A phenylalanine on one strand of a bacterial glyoxalase-like domain offered its ring to a 72-residue minibinder. In the starting model, the binder met this part of the target with a strand and a loop, while its second helix lay across neighboring tyrosines and a hydrophobic patch of target helix.

Target sequence: MKLTYTILYVNNVTDSVEFYQKAFGIKPRFIHESGDYAEMETGEVILAFCAHNLARNIIKKSYLKASRDQLIGSQISFEPHNLKEAYETALENGAKSVSPPEVKPWGWESAILMDLEGHIVEIAKEIEV

Starting binder sequence: SLPEEIAEALKEIGITARMILQVLAAHAAMRPEGDDEPTTHRFTFMEERKVLDVTIDEDGNVLDWDLYEAPN

A model of the two together, with the target as the first chain:
Amino acid sequence: MKLTYTILYVNNVTDSVEFYQKAFGIKPRFIHESGDYAEMETGEVILAFCAHNLARNIIKKSYLKASRDQLIGSQISFEPHNLKEAYETALENGAKSVSPPEVKPWGWESAILMDLEGHIVEIAKEIEV
Amino acid sequence: SLPEEIAEALKEIGITARMILQVLAAHAAMRPEGDDEPTTHRFTFMEERKVLDVTIDEDGNVLDWDLYEAPN
Repeated sequence: MKLTYTILYVNNVTDSVEFYQKAFGIKPRFIHESGDYAEMETGEVILAFCAHNLARNIIKKSYLKASRDQLIGSQISFEPHNLKEAYETALENGAKSVSPPEVKPWGWESAILMDLEGHIVEIAKEIEV
Repeated sequence: SLPEEIAEALKEIGITARMILQVLAAHAAMRPEGDDEPTTHRFTFMEERKVLDVTIDEDGNVLDWDLYEAPN
């Protein structure tokens, strides 16, 4: 079994694509012409955005949407080249802090943010000595 | 089949077709009652500088497709 996709259901795909590019430096791979589905350049596991109307037609069930006022129980994590710079860039471009940068006992530094729509995003990097 | 041909063509440029095919099927299902005209769906691949056009019928069957260099 291999993880291939992580798909965030969003109100506006184009806005999410732009936000992830500005906040985290993640470029789009492609966008559907209607603007309701996109995939990002994230390596072997594909980060994708899917508009709620399209998502409901795919999964044929209702679900609780992400919100900045009430977090949902999932997260994605990225490894930046420089954690402090990535954190500051994310805040400057509209991310909201959940937990500021903190050095962990196991030798990593991490911060937790929420994206434009309230999806939880961690950035973490191993500390080099 | 046409979906398998699309998947093979996209694989050659490093693109996984599974969600593209699922998005096409979902769009067919979202059509209003009585709308039976074929529709063409465009996917633009930024890094590869390629465009995929896929024409589907009202049931989501692929009728035609083309993968070509993005125009300037």

Every structure here was computed, and every binding outcome was inferred from those models rather than measured. Each mutant was built on the current lead, the best design up to that point, and compared with it. Mutations always refer to the binder.

## Mutant 1: R18N/H41Y/F45L

In the starting binder, R18 lay against target Y5, H41 touched and hydrogen-bonded to target H32, and F45 rested on the phenylalanine, target F30. Replacing all three was predicted to impair binding severely. No reliable bound model emerged, so the new contacts were unknown. Shorter side chains at 18 and 45 may have lost packing, or tyrosine may have crowded position 41.

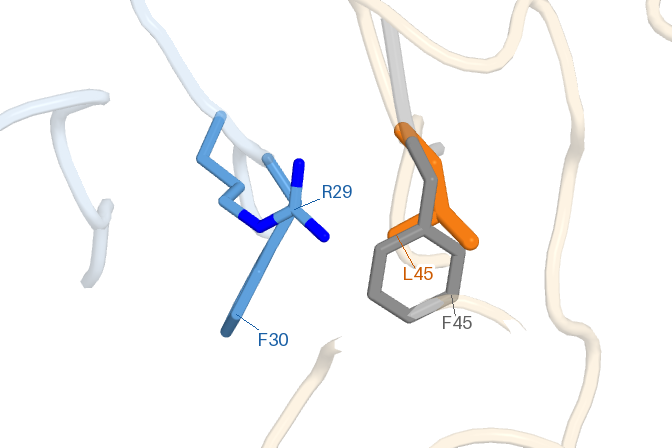
F45L near target R29 and F30, with the old side chain gray, the new one orange and target residues blue. Dashes in these pictures mark polar contacts in a single prediction; the text goes by what most predictions agree on, which may be fewer bonds.

## Mutant 2: H27K

H27, on the binder's second helix, packed against target H32 and hydrogen-bonded to target D36. With lysine there, predicted affinity was essentially unchanged, and the lead stayed. K27 formed a salt bridge with target D36 and a hydrogen bond to target S34, but left H32. Exposed charge pairs compete with water, which may explain the even trade.

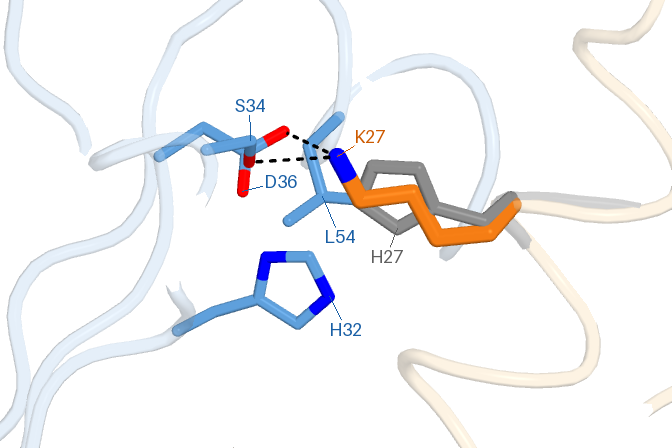
H27K with target H32, S34, D36 and L54.

## Mutant 3: M19P/V23Y/M46Y

M19 lay across target Y5, I7 and Y37, and V23 touched target Y37 and L54. In a loop, M46 contacted target P28 and R29, with a backbone hydrogen bond to the latter. This mutant ranked far lower and could not be placed reliably on the target. Proline lacks the amide hydrogen that a helix uses, and tyrosine is much bulkier than valine, but no single cause was isolated.

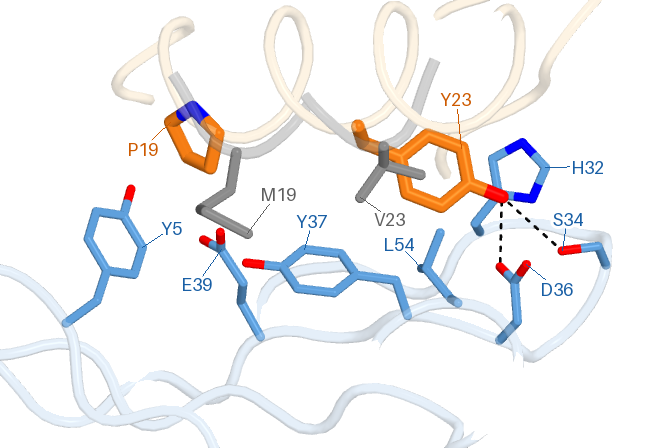
V23Y and M19P among target residues including Y5, H32, Y37 and L54.

## Mutant 4: A26P/E47R

The small helical residue A26 touched target I58, while E47 sat near a like charge, target E41. The calculation strongly disfavored the pair and gave no trustworthy complex. Arginine could in principle have relieved the repulsion, but any such benefit may have been swamped by proline distorting the helix.

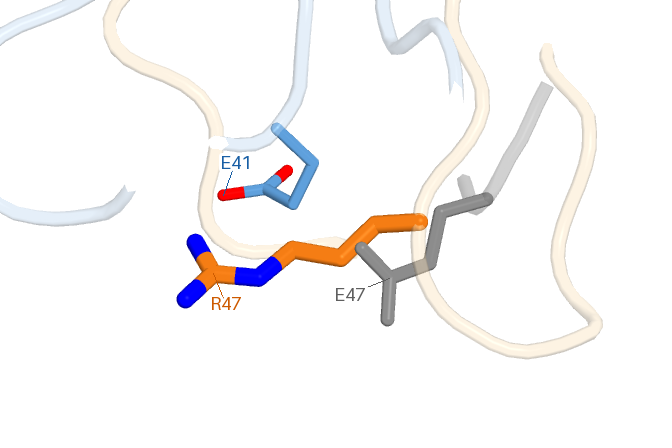
E47R beside target E41.

## Mutant 5: A29V

A29, farther along the same helix, only grazed target N57. The valine mutant ranked about level with the lead and was not kept. V29 brushed target N57 and K60, probably too lightly for its extra carbons to bury useful surface.

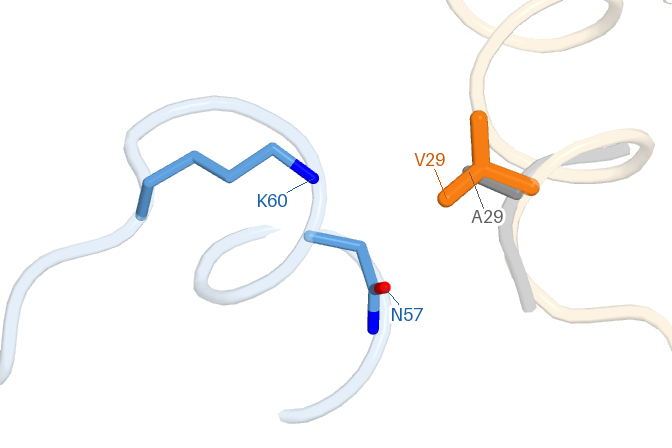
A29V with target N57 and K60.

## Mutant 6: V23R/M46V

V23 sat against target Y37 and L54, and M46 against target P28 and R29. The predicted effect of changing both was strongly negative, and the binder's placement became uncertain. Arginine would bring a long, charged group into a largely hydrophobic spot, while valine would shorten the reach of position 46. Either could have been responsible.

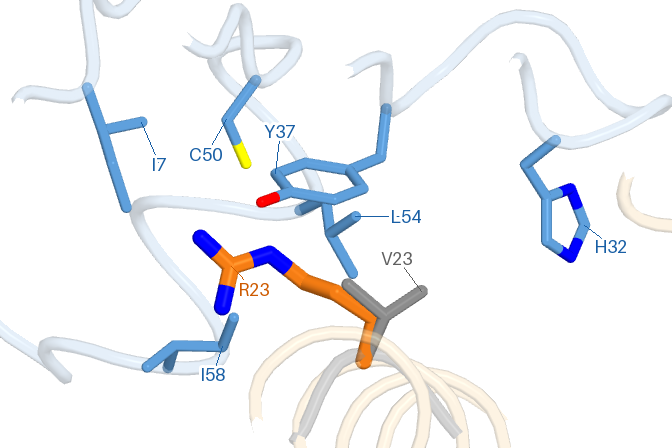
V23R amid target I7, H32, Y37, C50, L54 and I58.

## Mutant 7: M30N

Binder M30 packed against L54 and N57 on a target helix. Predicted affinity was lower with asparagine, and no dependable bound model was obtained. As the only mutation, it suggested that methionine's long nonpolar chain was useful here, although asparagine's weaker preference for helices could also have mattered.

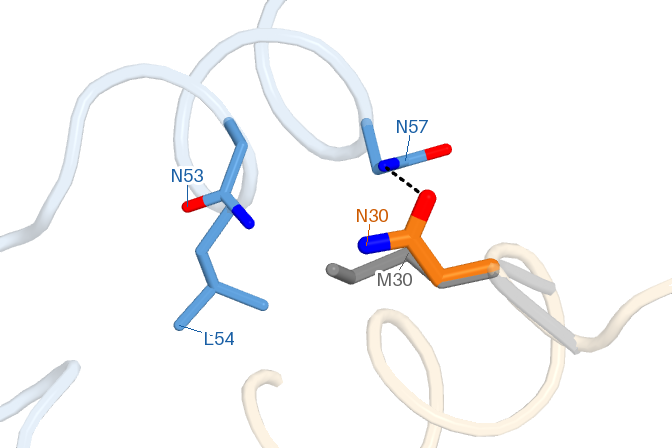
M30N facing target N53, L54 and N57.

## Mutant 8: Q22L/H41N/L67F

Q22 contacted target I58, H41 packed and hydrogen-bonded with target H32, and L67 had no consistent contact with the target. Together, the mutations were predicted to improve binding, and this mutant became the current lead.

L22 still touched target I58, N41 preserved both interactions with target H32, and F67 made no lasting target contact. Nearby, binder R42 gained another hydrogen bond to target E33, and binder T44 paired its backbone with target I31. Leucine may have suited the hydrophobic I58 better, and asparagine may have let the strands settle together, but the credit could not be divided.

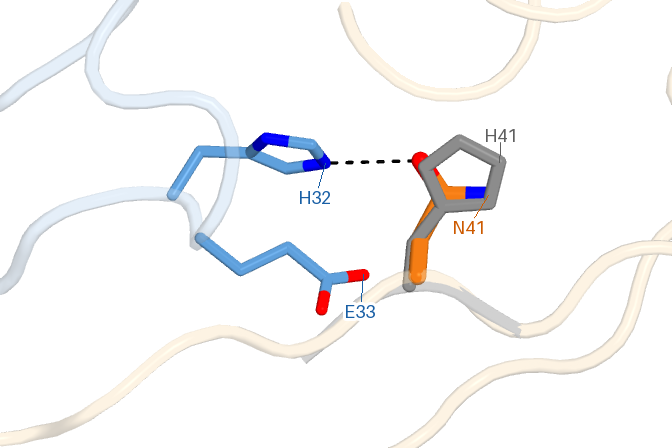
H41N with target H32 and E33.

## Mutant 9: I15V/A26L/F45W

I15 had rested against target R29 in the starting model, A26 against target I58 and F45 against target F30. This combination ranked far below the current lead, without a credible bound arrangement. All three positions stayed hydrophobic, so shape was a plausible problem: leucine and tryptophan added bulk, while valine removed some.

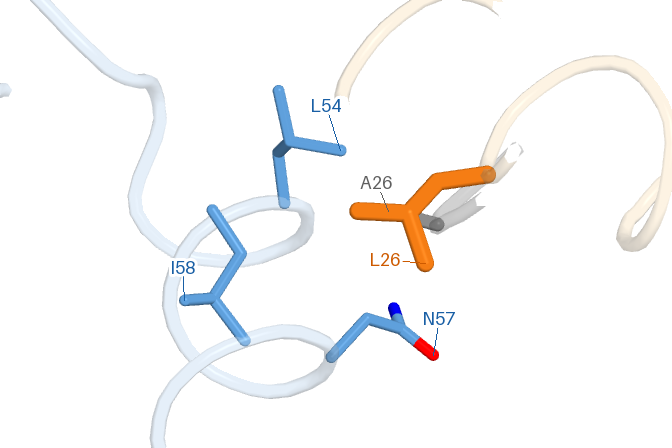
A26L near target L54, N57 and I58.

## Mutant 10: R18T

In the current lead, R18 packed against target Y5 and hydrogen-bonded to target T4. Threonine alone was predicted to impair binding greatly, leaving the complex poorly defined. Its short, branched side chain probably could not cover the tyrosine as a long one could. It also removed a positive charge and is less suited to a helix.

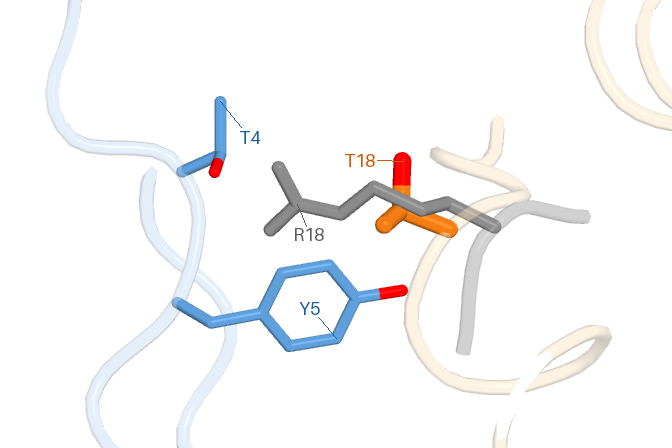
R18T with target T4 and Y5.

## Mutant 11: M46Y

M46 now touched target P28 and I31 and held a backbone hydrogen bond to target R29. The calculation favored tyrosine, which was carried forward into the new lead.

Y46 retained the backbone bond and packed along target P28, R29, F30 and I31. A broad, flat ring apparently covered this stretch better than flexible methionine did. The same mutation had been part of mutant 3, where the helix mutations now looked the likelier cause of the loss. A useful mutation can be hidden by its companions.

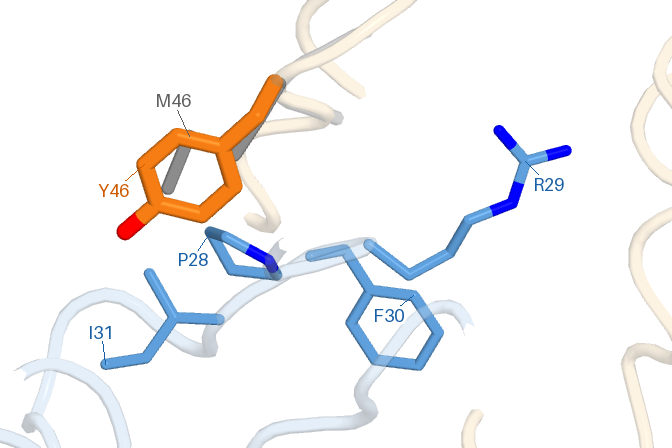
M46Y along target P28, R29, F30 and I31.

## Mutant 12: H27K/D66N

H27 still touched target H32 and hydrogen-bonded to target D36, whereas D66 had no stable partner on the target. The predicted effect was roughly neutral, and neither mutation was retained. K27 again bonded to target S34 and D36, this time also keeping contact with H32, and N66 gained no regular contact. As in mutant 2, an added salt bridge did not translate into a better design.

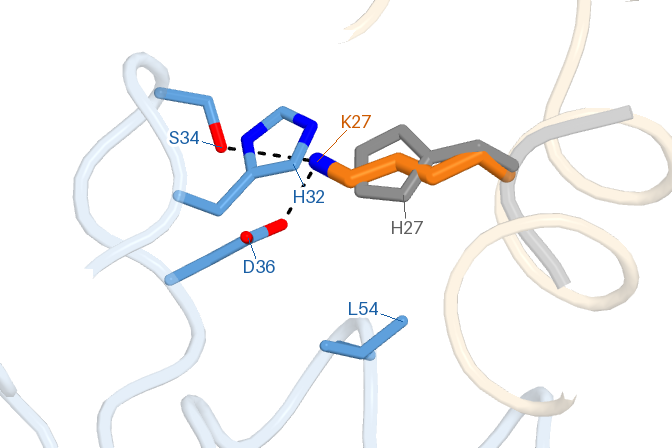
H27K beside target H32, S34, D36 and L54.

## Mutant 13: L22Y/R42S/F43D

L22 packed against target I58, R42 lay against target E33 and hydrogen-bonded with it, and F43 touched target F30 and H32. Predicted affinity was much lower for this mutant, and its binding mode was unresolved. Putting a charged aspartate between the target's rings seemed especially costly, though the shorter side chain at 42 and the larger one at 22 could have contributed.

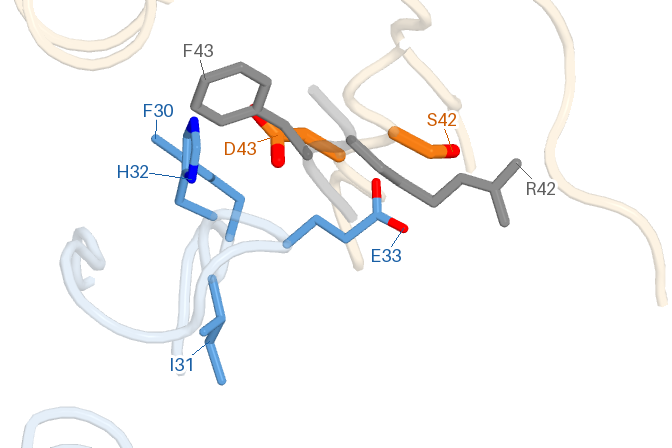
F43D and R42S opposite target F30, I31, H32 and E33.

## Mutant 14: R18K/Y46F

R18 contacted target Y5 and hydrogen-bonded to target T4, while Y46 covered the target from P28 to I31. The double mutant ranked higher and took over as the current lead.

K18 kept the packing on target Y5 without the bond to T4, and F46 retained the tyrosine's contacts. Neither that bond nor the tyrosine hydroxyl therefore appeared essential. Set beside R18T, the result suggested that position 18 needed length, positive charge or both. The contacts did not explain the gain itself, and neither mutation was tested alone.

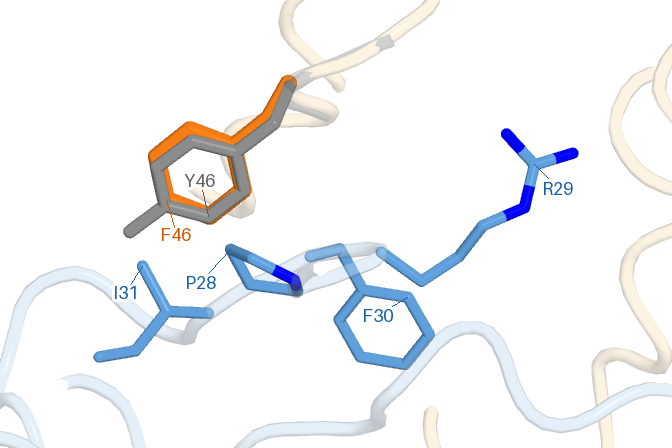
Y46F against target P28, R29, F30 and I31.

## Mutant 15: M19P/M30Q/P71E

M19 spanned target Y5, I7 and Y37, M30 touched target N57, and P71 had no persistent target contact. The calculation disfavored these mutations by a wide margin.

P19 still met both target tyrosines but no longer reached I7, and binder K18 lost target Y5. Q30 only skimmed target N53, L54 and N57, and E71 found no steady partner. Binder A26 did gain contact with target L54. Proline plausibly disturbed the helix and thinned its packing, although glutamine may have added to the loss.

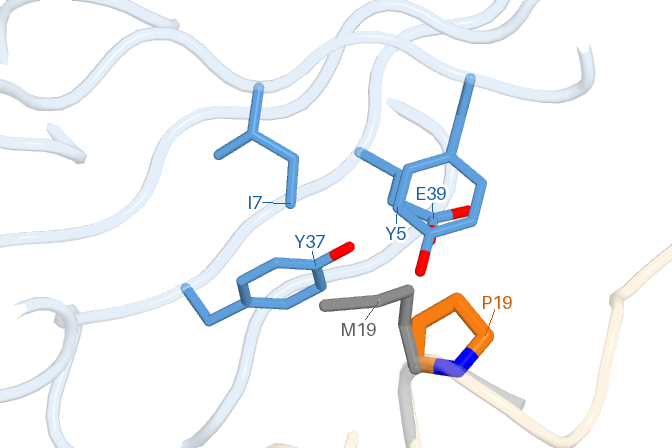
M19P with target Y5, I7, Y37 and E39.

## Mutant 16: K18R/F43L

K18 lay against target Y5, and F43 against target F30 and H32. The predicted effect was large and negative.

R18 regained its bond to target T4, L43 still touched both rings, and binder H27 added contacts with target H32 and D36. However, binder I13 lost a hydrogen bond to target R29, I15 lost target R29 and F30, and E48 approached the like charge of target E41. Because arginine had served in earlier leads, F43L was the stronger suspect, though it was not isolated. Leucine may have reached the same neighbors while seating the binder differently.

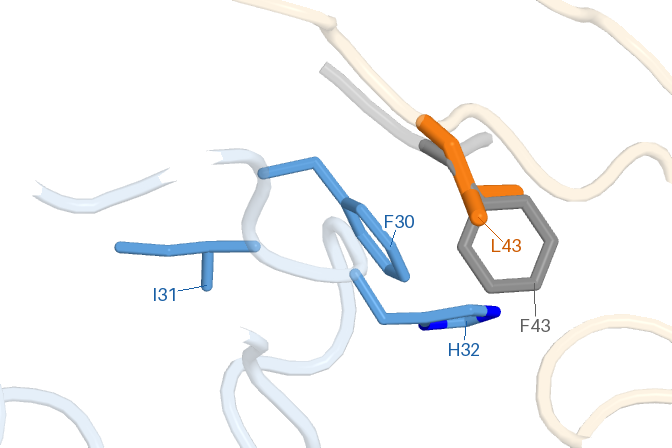
F43L with target F30, I31 and H32.

## Mutant 17: M19F/F43I

M19 packed across target Y5, I7 and Y37, and F43 contacted target F30 and H32. The mutant ranked far lower, with no convincing model of the complex, so the lead stood. A rigid ring may have fitted poorly where methionine could bend, and isoleucine would have lacked the flat face of F43. Their separate effects remained unknown.

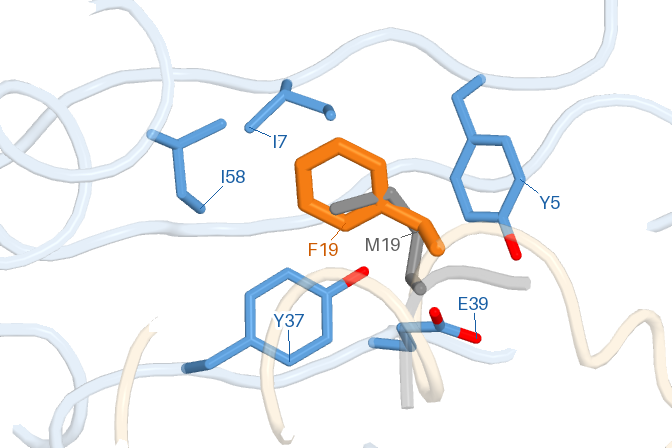
M19F among target Y5, I7, Y37, E39 and I58.

## The resulting design and its site

The best design was mutant 14, which carried R18K/Q22L/H41N/M46F/L67F relative to the start. It ranked far higher than the starting binder, and its interface was predicted with confidence.

Final binder sequence: SLPEEIAEALKEIGITAKMILLVLAAHAAMRPEGDDEPTTNRFTFFEERKVLDVTIDEDGNVLDWDFYEAPN

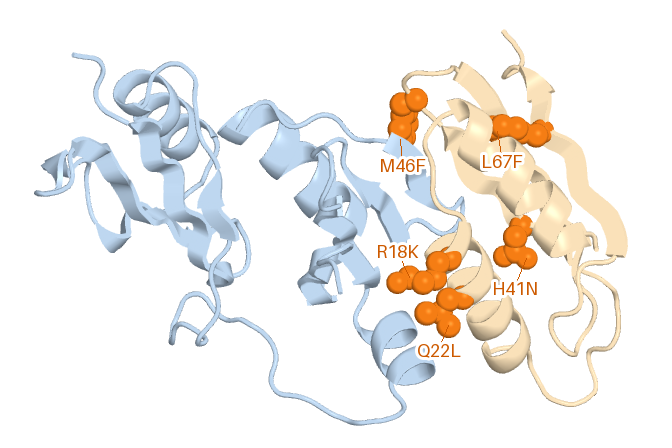
The final complex, with the target pale blue, the binder pale orange and side chains that differ from the start as orange spheres.

The predictions favored a binder that paired its backbone with target R29, I31 and E33 through positions 46, 44 and 42, and surrounded target F30 with hydrophobic side chains: I15, I20, F43, F45 and F46. The clearest single gain came from an aromatic ring at 46. Phenylalanine seemed worth keeping at 43 and 45, although all its replacements came with other mutations. At 41, asparagine supplied a compact hydrogen-bonding partner for target H32.

On the helix, the predictions favored a long, positive residue at 18 against target Y5, flexible methionine at 19 across target Y5, I7 and Y37, and methionine at 30 by target N57. Nonpolar L22, V23 and A26 covered target L54 and I58. Position 27 accepted histidine or lysine beside target D36, and extra bulk at 29 made little difference.

The changes to avoid were short polar residues at 18 or 30 and, on the less certain evidence of combined mutations, proline in the helix, large side chains at 23 or 26, and loss of the ring at 43.